An exposed β-strand beside a helix poses a double chemical problem: a binder has to satisfy the strand's backbone hydrogen bonds while covering a mix of greasy and charged side chains. That was the site on the flavin-binding protein dodecin, and the binder was a nanobody. Every structure and outcome here was computed, and none was measured at the bench.

Dodecin: MSDHVYKQIELTGSSTQSIQHAIENAIEKASRTLRNLHWFEVTDTRGHIESGKVIHWQVSLKVGLRIED

Starting nanobody: QVQLQESGGGLVAAGGSLRLSCAASGNTSSIKVTGWYRQAPGKERELVASILSIGFTFYADSVKGRFTISRDNAKNTVYLAMASLKPEDTAVYYCAANTKSLRIPFNGDEDEYDYWGQGTQVTVSS

Predicted structure:
Amino acid sequence: MSDHVYKQIELTGSSTQSIQHAIENAIEKASRTLRNLHWFEVTDTRGHIESGKVIHWQVSLKVGLRIED
Amino acid sequence: QVQLQESGGGLVAAGGSLRLSCAASGNTSSIKVTGWYRQAPGKERELVASILSIGFTFYADSVKGRFTISRDNAKNTVYLAMASLKPEDTAVYYCAANTKSLRIPFNGDEDEYDYWGQGTQVTVSS
């Protein structure tokens, strides 16, 4: 058991394809510039509707970055 | 209260397939994440795959393309289909559930899962 400290950021990922891709896109982009991404938590899922069709998925995430000693 | 029971383990030759089952009972509607972990002798427990109640699936790099996690809500059962098995897949496989949040710890450092099964042995012979 360890007492870790995390910095949290909030992201909204998006995708025209799926919730899966929306989450993966957000994590991939965050990992390009941020280090020590240790966990994510889904906080909301949304769909954007246009002309009776879901055209876009949006997923809000918290992402935990572990603060190292 | 949630109870988890693994089944489907056993001995299999390299290149073979197995399907593990994790049957949940009790307050199963509270389950937000189900994951499979494994622990080989002398090694740390590692996350193999997770499925969120919203349908998102996650796989460790070592099993991508070979293992598939899925859920049957009518049976309250999560499956791990394992194909192209290798001797290094030999381990005790544990099912775990998180009832608090839709969270996946990438390295498994946090005890995010509040319920655990007792484990099922998978042995892959060369």

Numbering runs sequentially along each chain rather than by an antibody scheme. At the start, the nanobody's CDR3 loop lay along dodecin's strand from His38 to Val42, while CDR2 reached the helix bearing Gln20 and Ile23.

## Variant 1: F56Y and R103N

The nanobody's Phe56, in CDR2, rested on dodecin's Gln20, Ile23 and Phe40, while Arg103, in CDR3, lay against Trp39 and formed a salt bridge with Glu41. The variant was predicted to bind less tightly than the starting design. It had no reliable placement on the target. Losing the charge pair may have hurt, but the replacements could not be separated here.

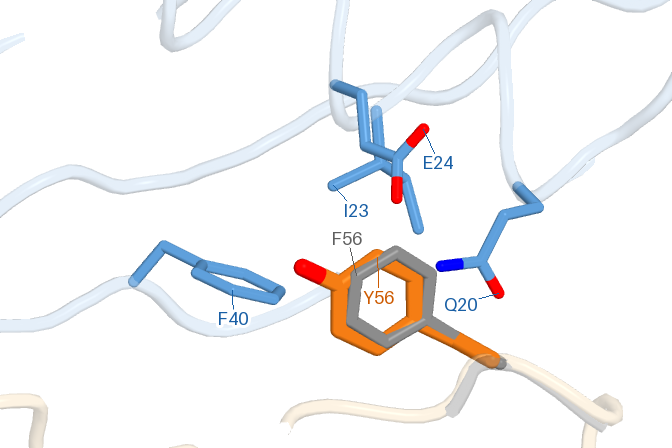
F56Y near dodecin's Gln20, Ile23 and Phe40, with the old side chain gray, the new one orange and target residues blue. Each close-up shows one of several predicted models, with close polar atoms joined by dashes; some don't hold up in repeat predictions, and the text doesn't count them.

## Variant 2: P105F

Pro105, in CDR3, only grazed dodecin's His38 and Trp39. With phenylalanine there, predicted affinity improved greatly. The new ring packed against Trp39, probably giving the indole a broad partner that proline could not offer. This became the best design so far.

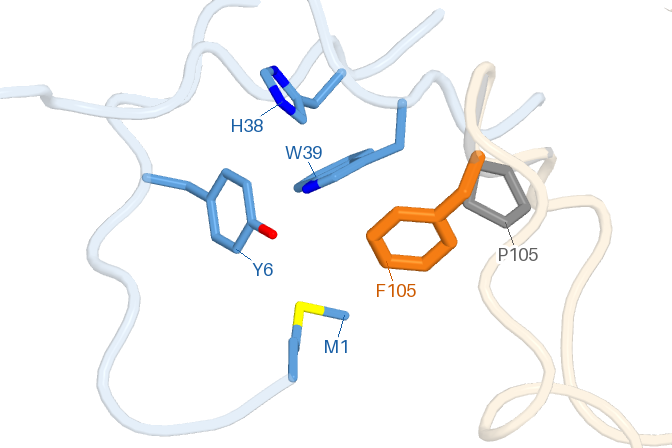
P105F with dodecin's His38 and Trp39.

## Variant 3: F105L

The newly installed Phe105 leaned on dodecin's Trp39. What F105L did, basically, was cut predicted binding sharply. Leucine still reached Trp39, so a hydrophobic contact alone was apparently insufficient; a flat aromatic face seemed to suit the tryptophan better. Phe105 stayed.

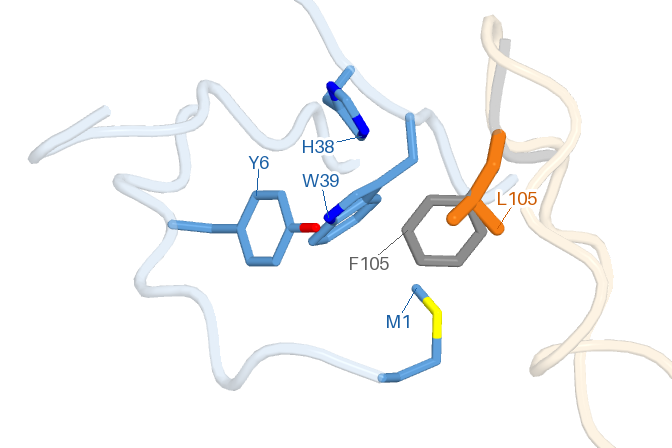
F105L beside the target's His38 and Trp39.

## Variant 4: F58Y and N107E

Phe58, in CDR2, had no lasting contact with dodecin, and Asn107, in CDR3, initially hydrogen-bonded to His38, now only brushed it. This variant was expected to bind less tightly than the best design so far. Tyr58 also made no lasting contact and Glu107 merely brushed His38, leaving the decline unexplained. Neither was kept.

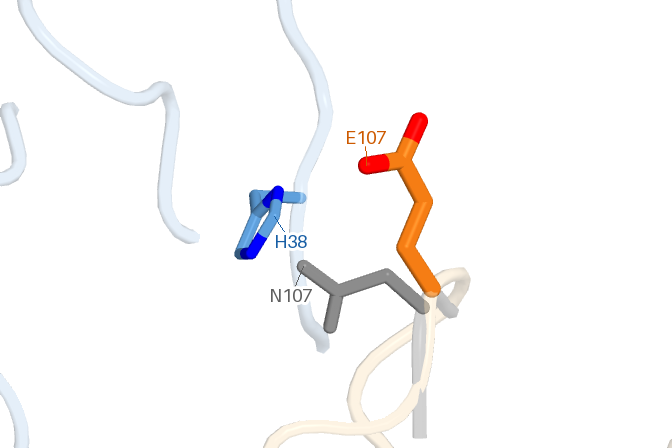
N107E next to dodecin's His38.

## Variant 5: F56Y

Phe56 now covered dodecin's Gln20, Ile23, Glu24 and Phe40. For the F56Y variant, computed affinity declined. Tyrosine kept the other contacts but lost Glu24. Its hydroxyl may have been awkward to accommodate against the helix, with no hydrogen bond to repay the cost. Phenylalanine remained.

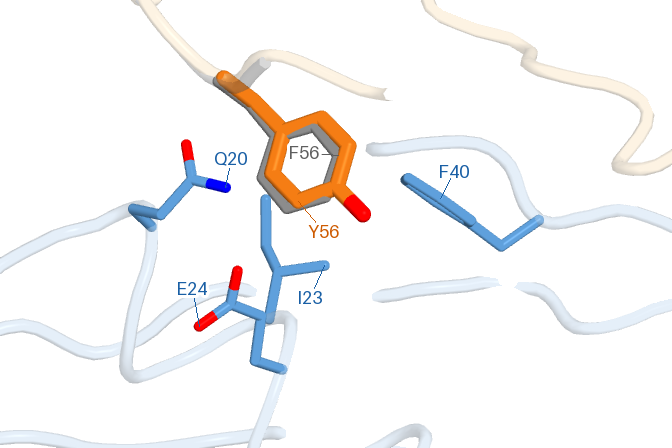
F56Y among dodecin's Gln20, Ile23, Glu24 and Phe40.

## Variant 6: R103L

Arg103 packed against dodecin's Trp39 and Glu41 and paired with the latter's charge. R103L weakened modelled binding severely. Leucine touched both residues but could form no salt bridge, the likeliest reason for the drop. Hydrogen bonds gained elsewhere, from the nanobody's Thr57 to Gln20 and its Asp109 to Tyr6, did not compensate, and arginine stayed.

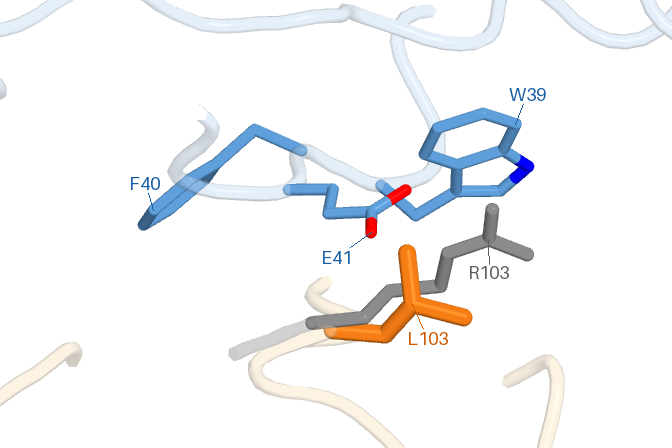
R103L with the target's Trp39, Phe40 and Glu41.

## Variant 7: I104H

Ile104, in CDR3, hydrogen-bonded backbone to backbone with dodecin's Phe40 and also packed against it. The I104H variant was predicted to bind far less tightly and was set aside. No dependable pose emerged. A polar imidazole probably fitted poorly where a branched hydrocarbon, well suited to strand geometry, had met the phenylalanine.

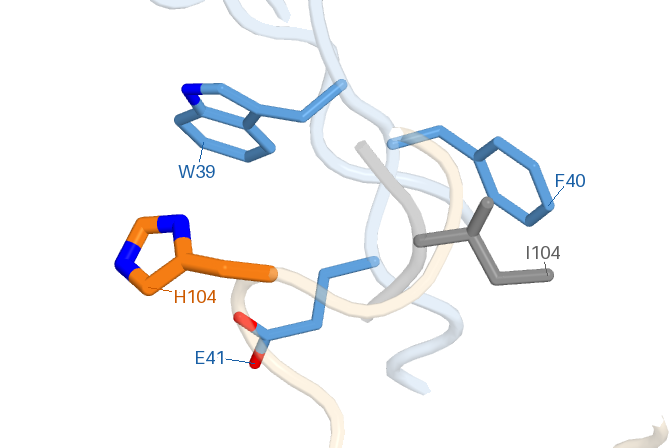
I104H laid onto the earlier design's pose, near dodecin's Trp39, Phe40 and Glu41.

## Variant 8: L102Q and N107F

In CDR3, Leu102 met dodecin's Val42 through both packing and a backbone hydrogen bond, while Asn107 skimmed His38. For this pair, predicted affinity fell. Gln102 preserved both interactions and Phe107 settled against His38. A polar amide may be a poorer neighbor for valine, though either replacement could have been responsible. Both were dropped.

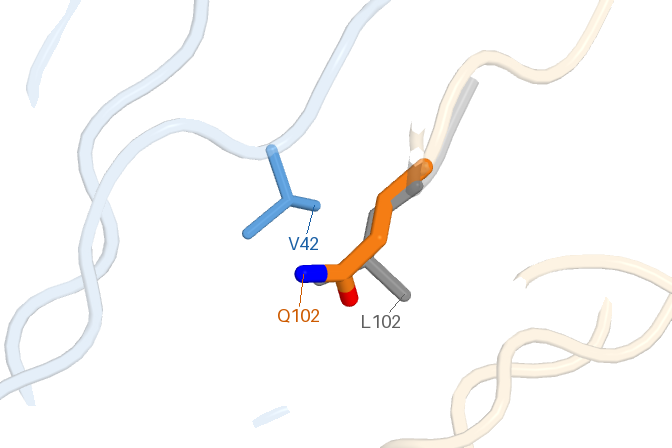
L102Q against dodecin's Val42.

## Variant 9: N107L and D111W

Asn107 and Asp111, both in CDR3, made only glancing contact with dodecin's His38 and Met1, respectively. Together, the replacements greatly reduced expected binding and were discarded. The nanobody's position became uncertain. Exchanging polar residues for greasy ones may have disturbed the loop, but such light contacts explained little.

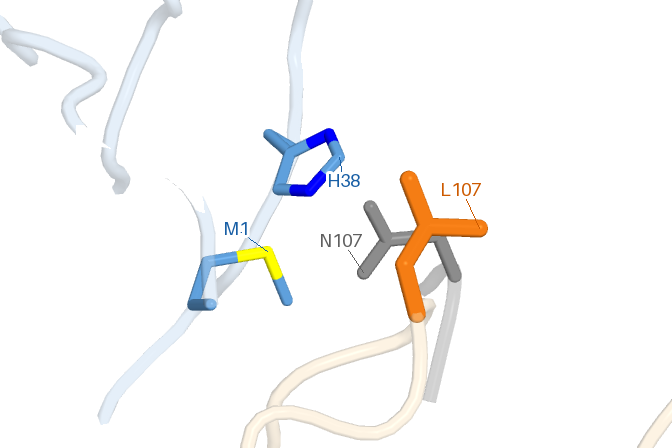
N107L near the target's Met1 and His38.

## Variant 10: N107E and E112F

Asn107 sat at the fringe of dodecin's His38, and Glu112, also in CDR3, had no consistent target contact. This variant was predicted to bind more tightly, and it became the best design so far with both replacements carried forward. Glu107 still only skimmed His38 and Phe112 found no steady partner, so the contacts did not explain the gain. N107E had fared worse alongside F58Y, which hinted at a role for E112F, but neither was tested alone.

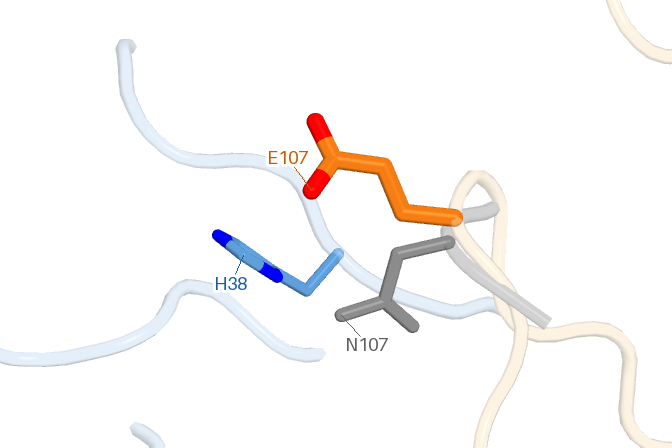
N107E beside dodecin's His38.

## Variant 11: S101G and F106I

In CDR3, Ser101 lightly touched dodecin's Glu41. Phe106 nestled among Ile27, Leu37, His38, Trp39 and Phe40, with a backbone hydrogen bond to His38. For this variant, computed affinity fell steeply, and no trustworthy pose remained. Isoleucine might have underfilled the ring's space, or glycine might have loosened the loop. Neither was retained.

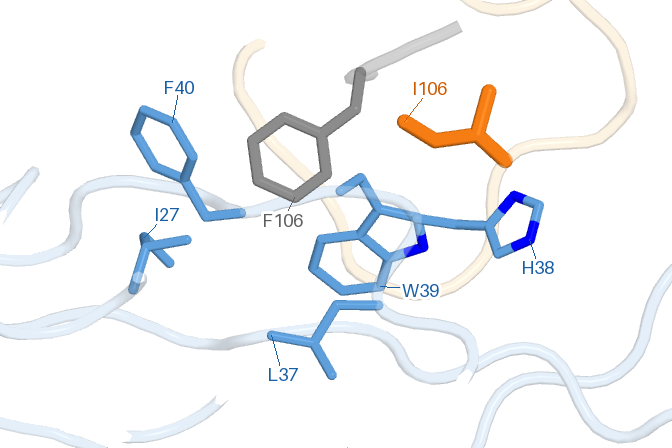
F106I laid onto the earlier design's pose, among dodecin's Ile27, Leu37, His38, Trp39 and Phe40.

## Variant 12: I104D

Ile104 again held dodecin's Phe40 by packing and backbone pairing. What I104D did was remove much of the predicted binding. As with histidine, the complex could not be placed reliably, suggesting that this position resisted polar side chains; burying a carboxylate against Phe40 would be especially costly. Isoleucine stayed.

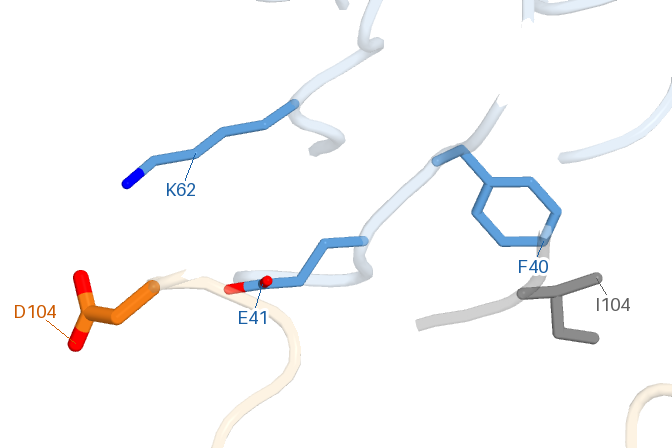
I104D laid onto the earlier design's pose, near dodecin's Phe40, Glu41 and Lys62.

## Variant 13: F105L and D111R

Phe105 lay on dodecin's Trp39, and Asp111 now packed against Met1. The variant was expected to bind much less tightly and was not kept. Leu105 and Arg111 maintained those contacts, and the arginine added a salt bridge to dodecin's Asp3, but CDR2's Leu52 lost its hold on Phe40. F105L alone had already caused a large drop, so the missing ring was the probable cause, and the new charge pair did not rescue it.

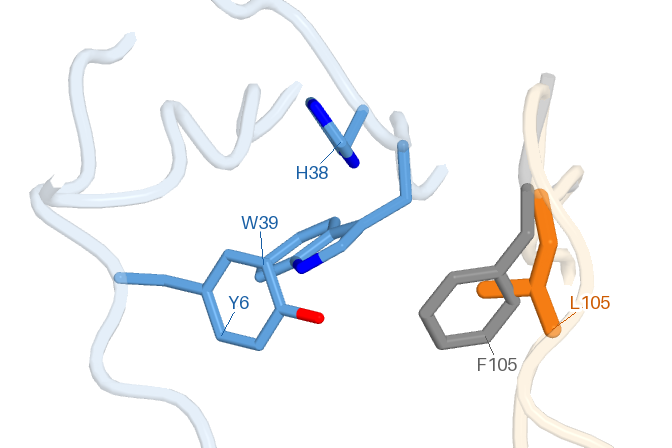
F105L with dodecin's Tyr6, His38 and Trp39.

## Variant 14: F56V and F106K

Phe56 spanned dodecin's Gln20, Ile23, Glu24 and Phe40, while Phe106 bridged the helix at Ile27 and the stretch from Leu37 to Phe40. With both replaced, modelled affinity declined. Val56 reached only Ile23, Lys106 retained only its packing and backbone bond with His38, and the nanobody's Leu52 came off Phe40. The shrunken hydrophobic contact probably mattered, though its cost could not be divided between the replacements. Both rings stayed.

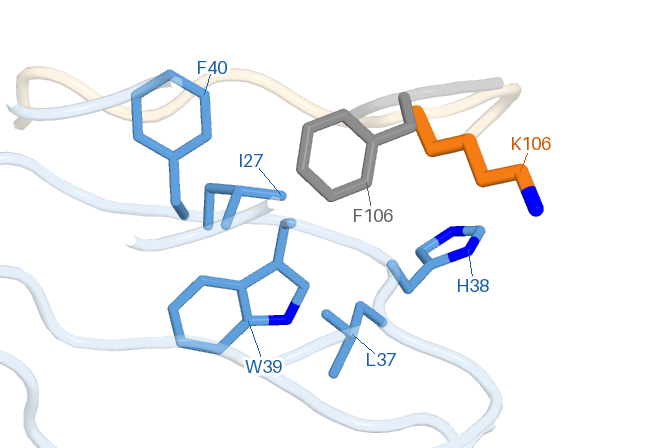
F106K near the target's Ile27, Leu37, His38, Trp39 and Phe40.

## Variant 15: F106Y

Phe106 reached across from dodecin's strand to Ile27 on the helix. F106Y lowered predicted binding and was left behind. Tyrosine preserved the backbone bond and the packing from Leu37 to Phe40 but lost Ile27, while the nanobody's Leu52 again left Phe40. The hydroxyl was probably unwelcome at the nonpolar end of this recess.

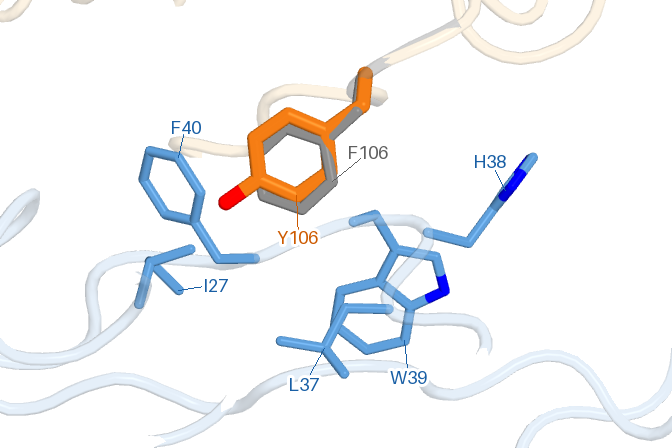
F106Y among dodecin's Ile27, Leu37, His38, Trp39 and Phe40.

## Variant 16: E110N

Glu110, in CDR3, made no sustained contact with dodecin. The E110N variant was predicted to bind about as well as the best design so far. Asparagine found no partner either, so the charge here apparently mattered little. With nothing gained, glutamate remained.

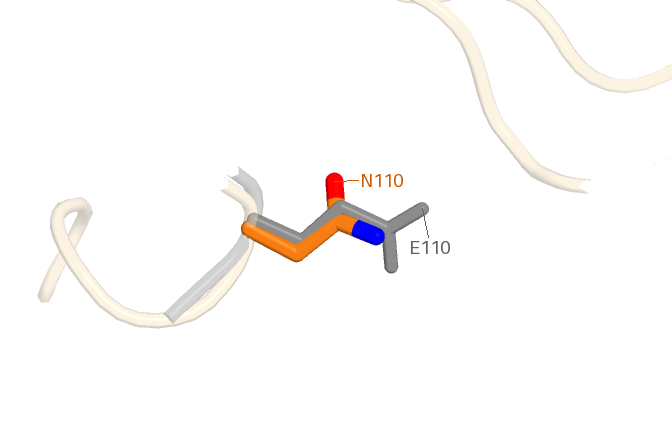
E110N, with no target residue close enough to be drawn.

## Variant 17: S101G

Ser101 made only slight contact with dodecin's Glu41. For the S101G variant, expected affinity dropped sharply, and serine was kept. There was no convincing pose, which so small a contact could hardly explain; glycine may have made the loop too flexible just ahead of its strand-pairing segment. This replacement alone could have accounted for variant 11, leaving the effect of F106I unknown.

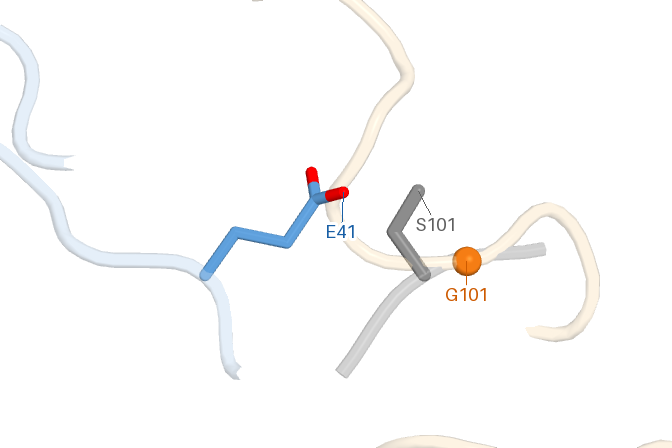
S101G laid onto the earlier design's pose, beside dodecin's Glu41.

## Variant 18: R103L

Arg103 still lay on dodecin's Trp39 and formed its salt bridge with Glu41, now in the design carrying Glu107 and Phe112. R103L again cut predicted binding heavily and was rejected. This time even the pose was uncertain. The same outcome in both backgrounds strengthened the inference that Glu41 needed a positively charged partner.

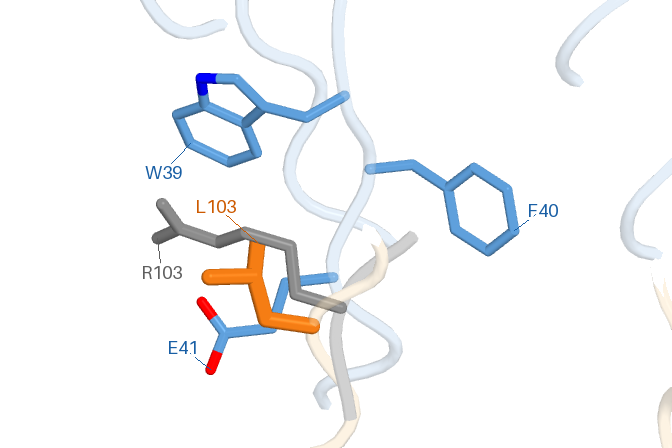
R103L near dodecin's Trp39, Phe40 and Glu41.

## What dodecin asks of a binder

The best design overall was variant 10, carrying P105F, N107E and E112F. It had a confidently modelled interface and was predicted to bind far more tightly than the start.

Final nanobody: QVQLQESGGGLVAAGGSLRLSCAASGNTSSIKVTGWYRQAPGKERELVASILSIGFTFYADSVKGRFTISRDNAKNTVYLAMASLKPEDTAVYYCAANTKSLRIFFEGDEDFYDYWGQGTQVTVSS

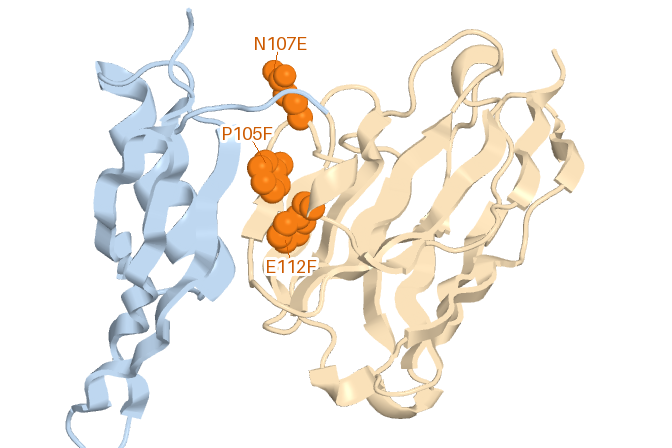
The final complex, with dodecin pale blue, the nanobody pale orange and the side chains that differ from the start as orange spheres.

The predictions favored a CDR3 whose residues 102, 104 and 106 paired backbone to backbone with dodecin's Val42, Phe40 and His38. Along that stretch they favored arginine at 103 for Glu41, a branched hydrophobe at 104 for Phe40, an aromatic ring at 105 for Trp39, and phenylalanine at 106 reaching Ile27. Leucine at 102 appeared to suit Val42, though it was never replaced alone. In CDR2, Phe56 covered the helix, supported by the untested Leu52 on Phe40, Ile54 on Val42 and Thr57 at Gln20.

Outside this core, position 110 tolerated the loss of its charge, and the nanobody's Glu107 and Phe112 helped as a pair for reasons that remained unclear. The predictions argued against glycine at 101, an uncharged residue at 103, polar side chains at 104, leucine in place of the ring at 105, and an added hydroxyl on the rings at 56 or 106.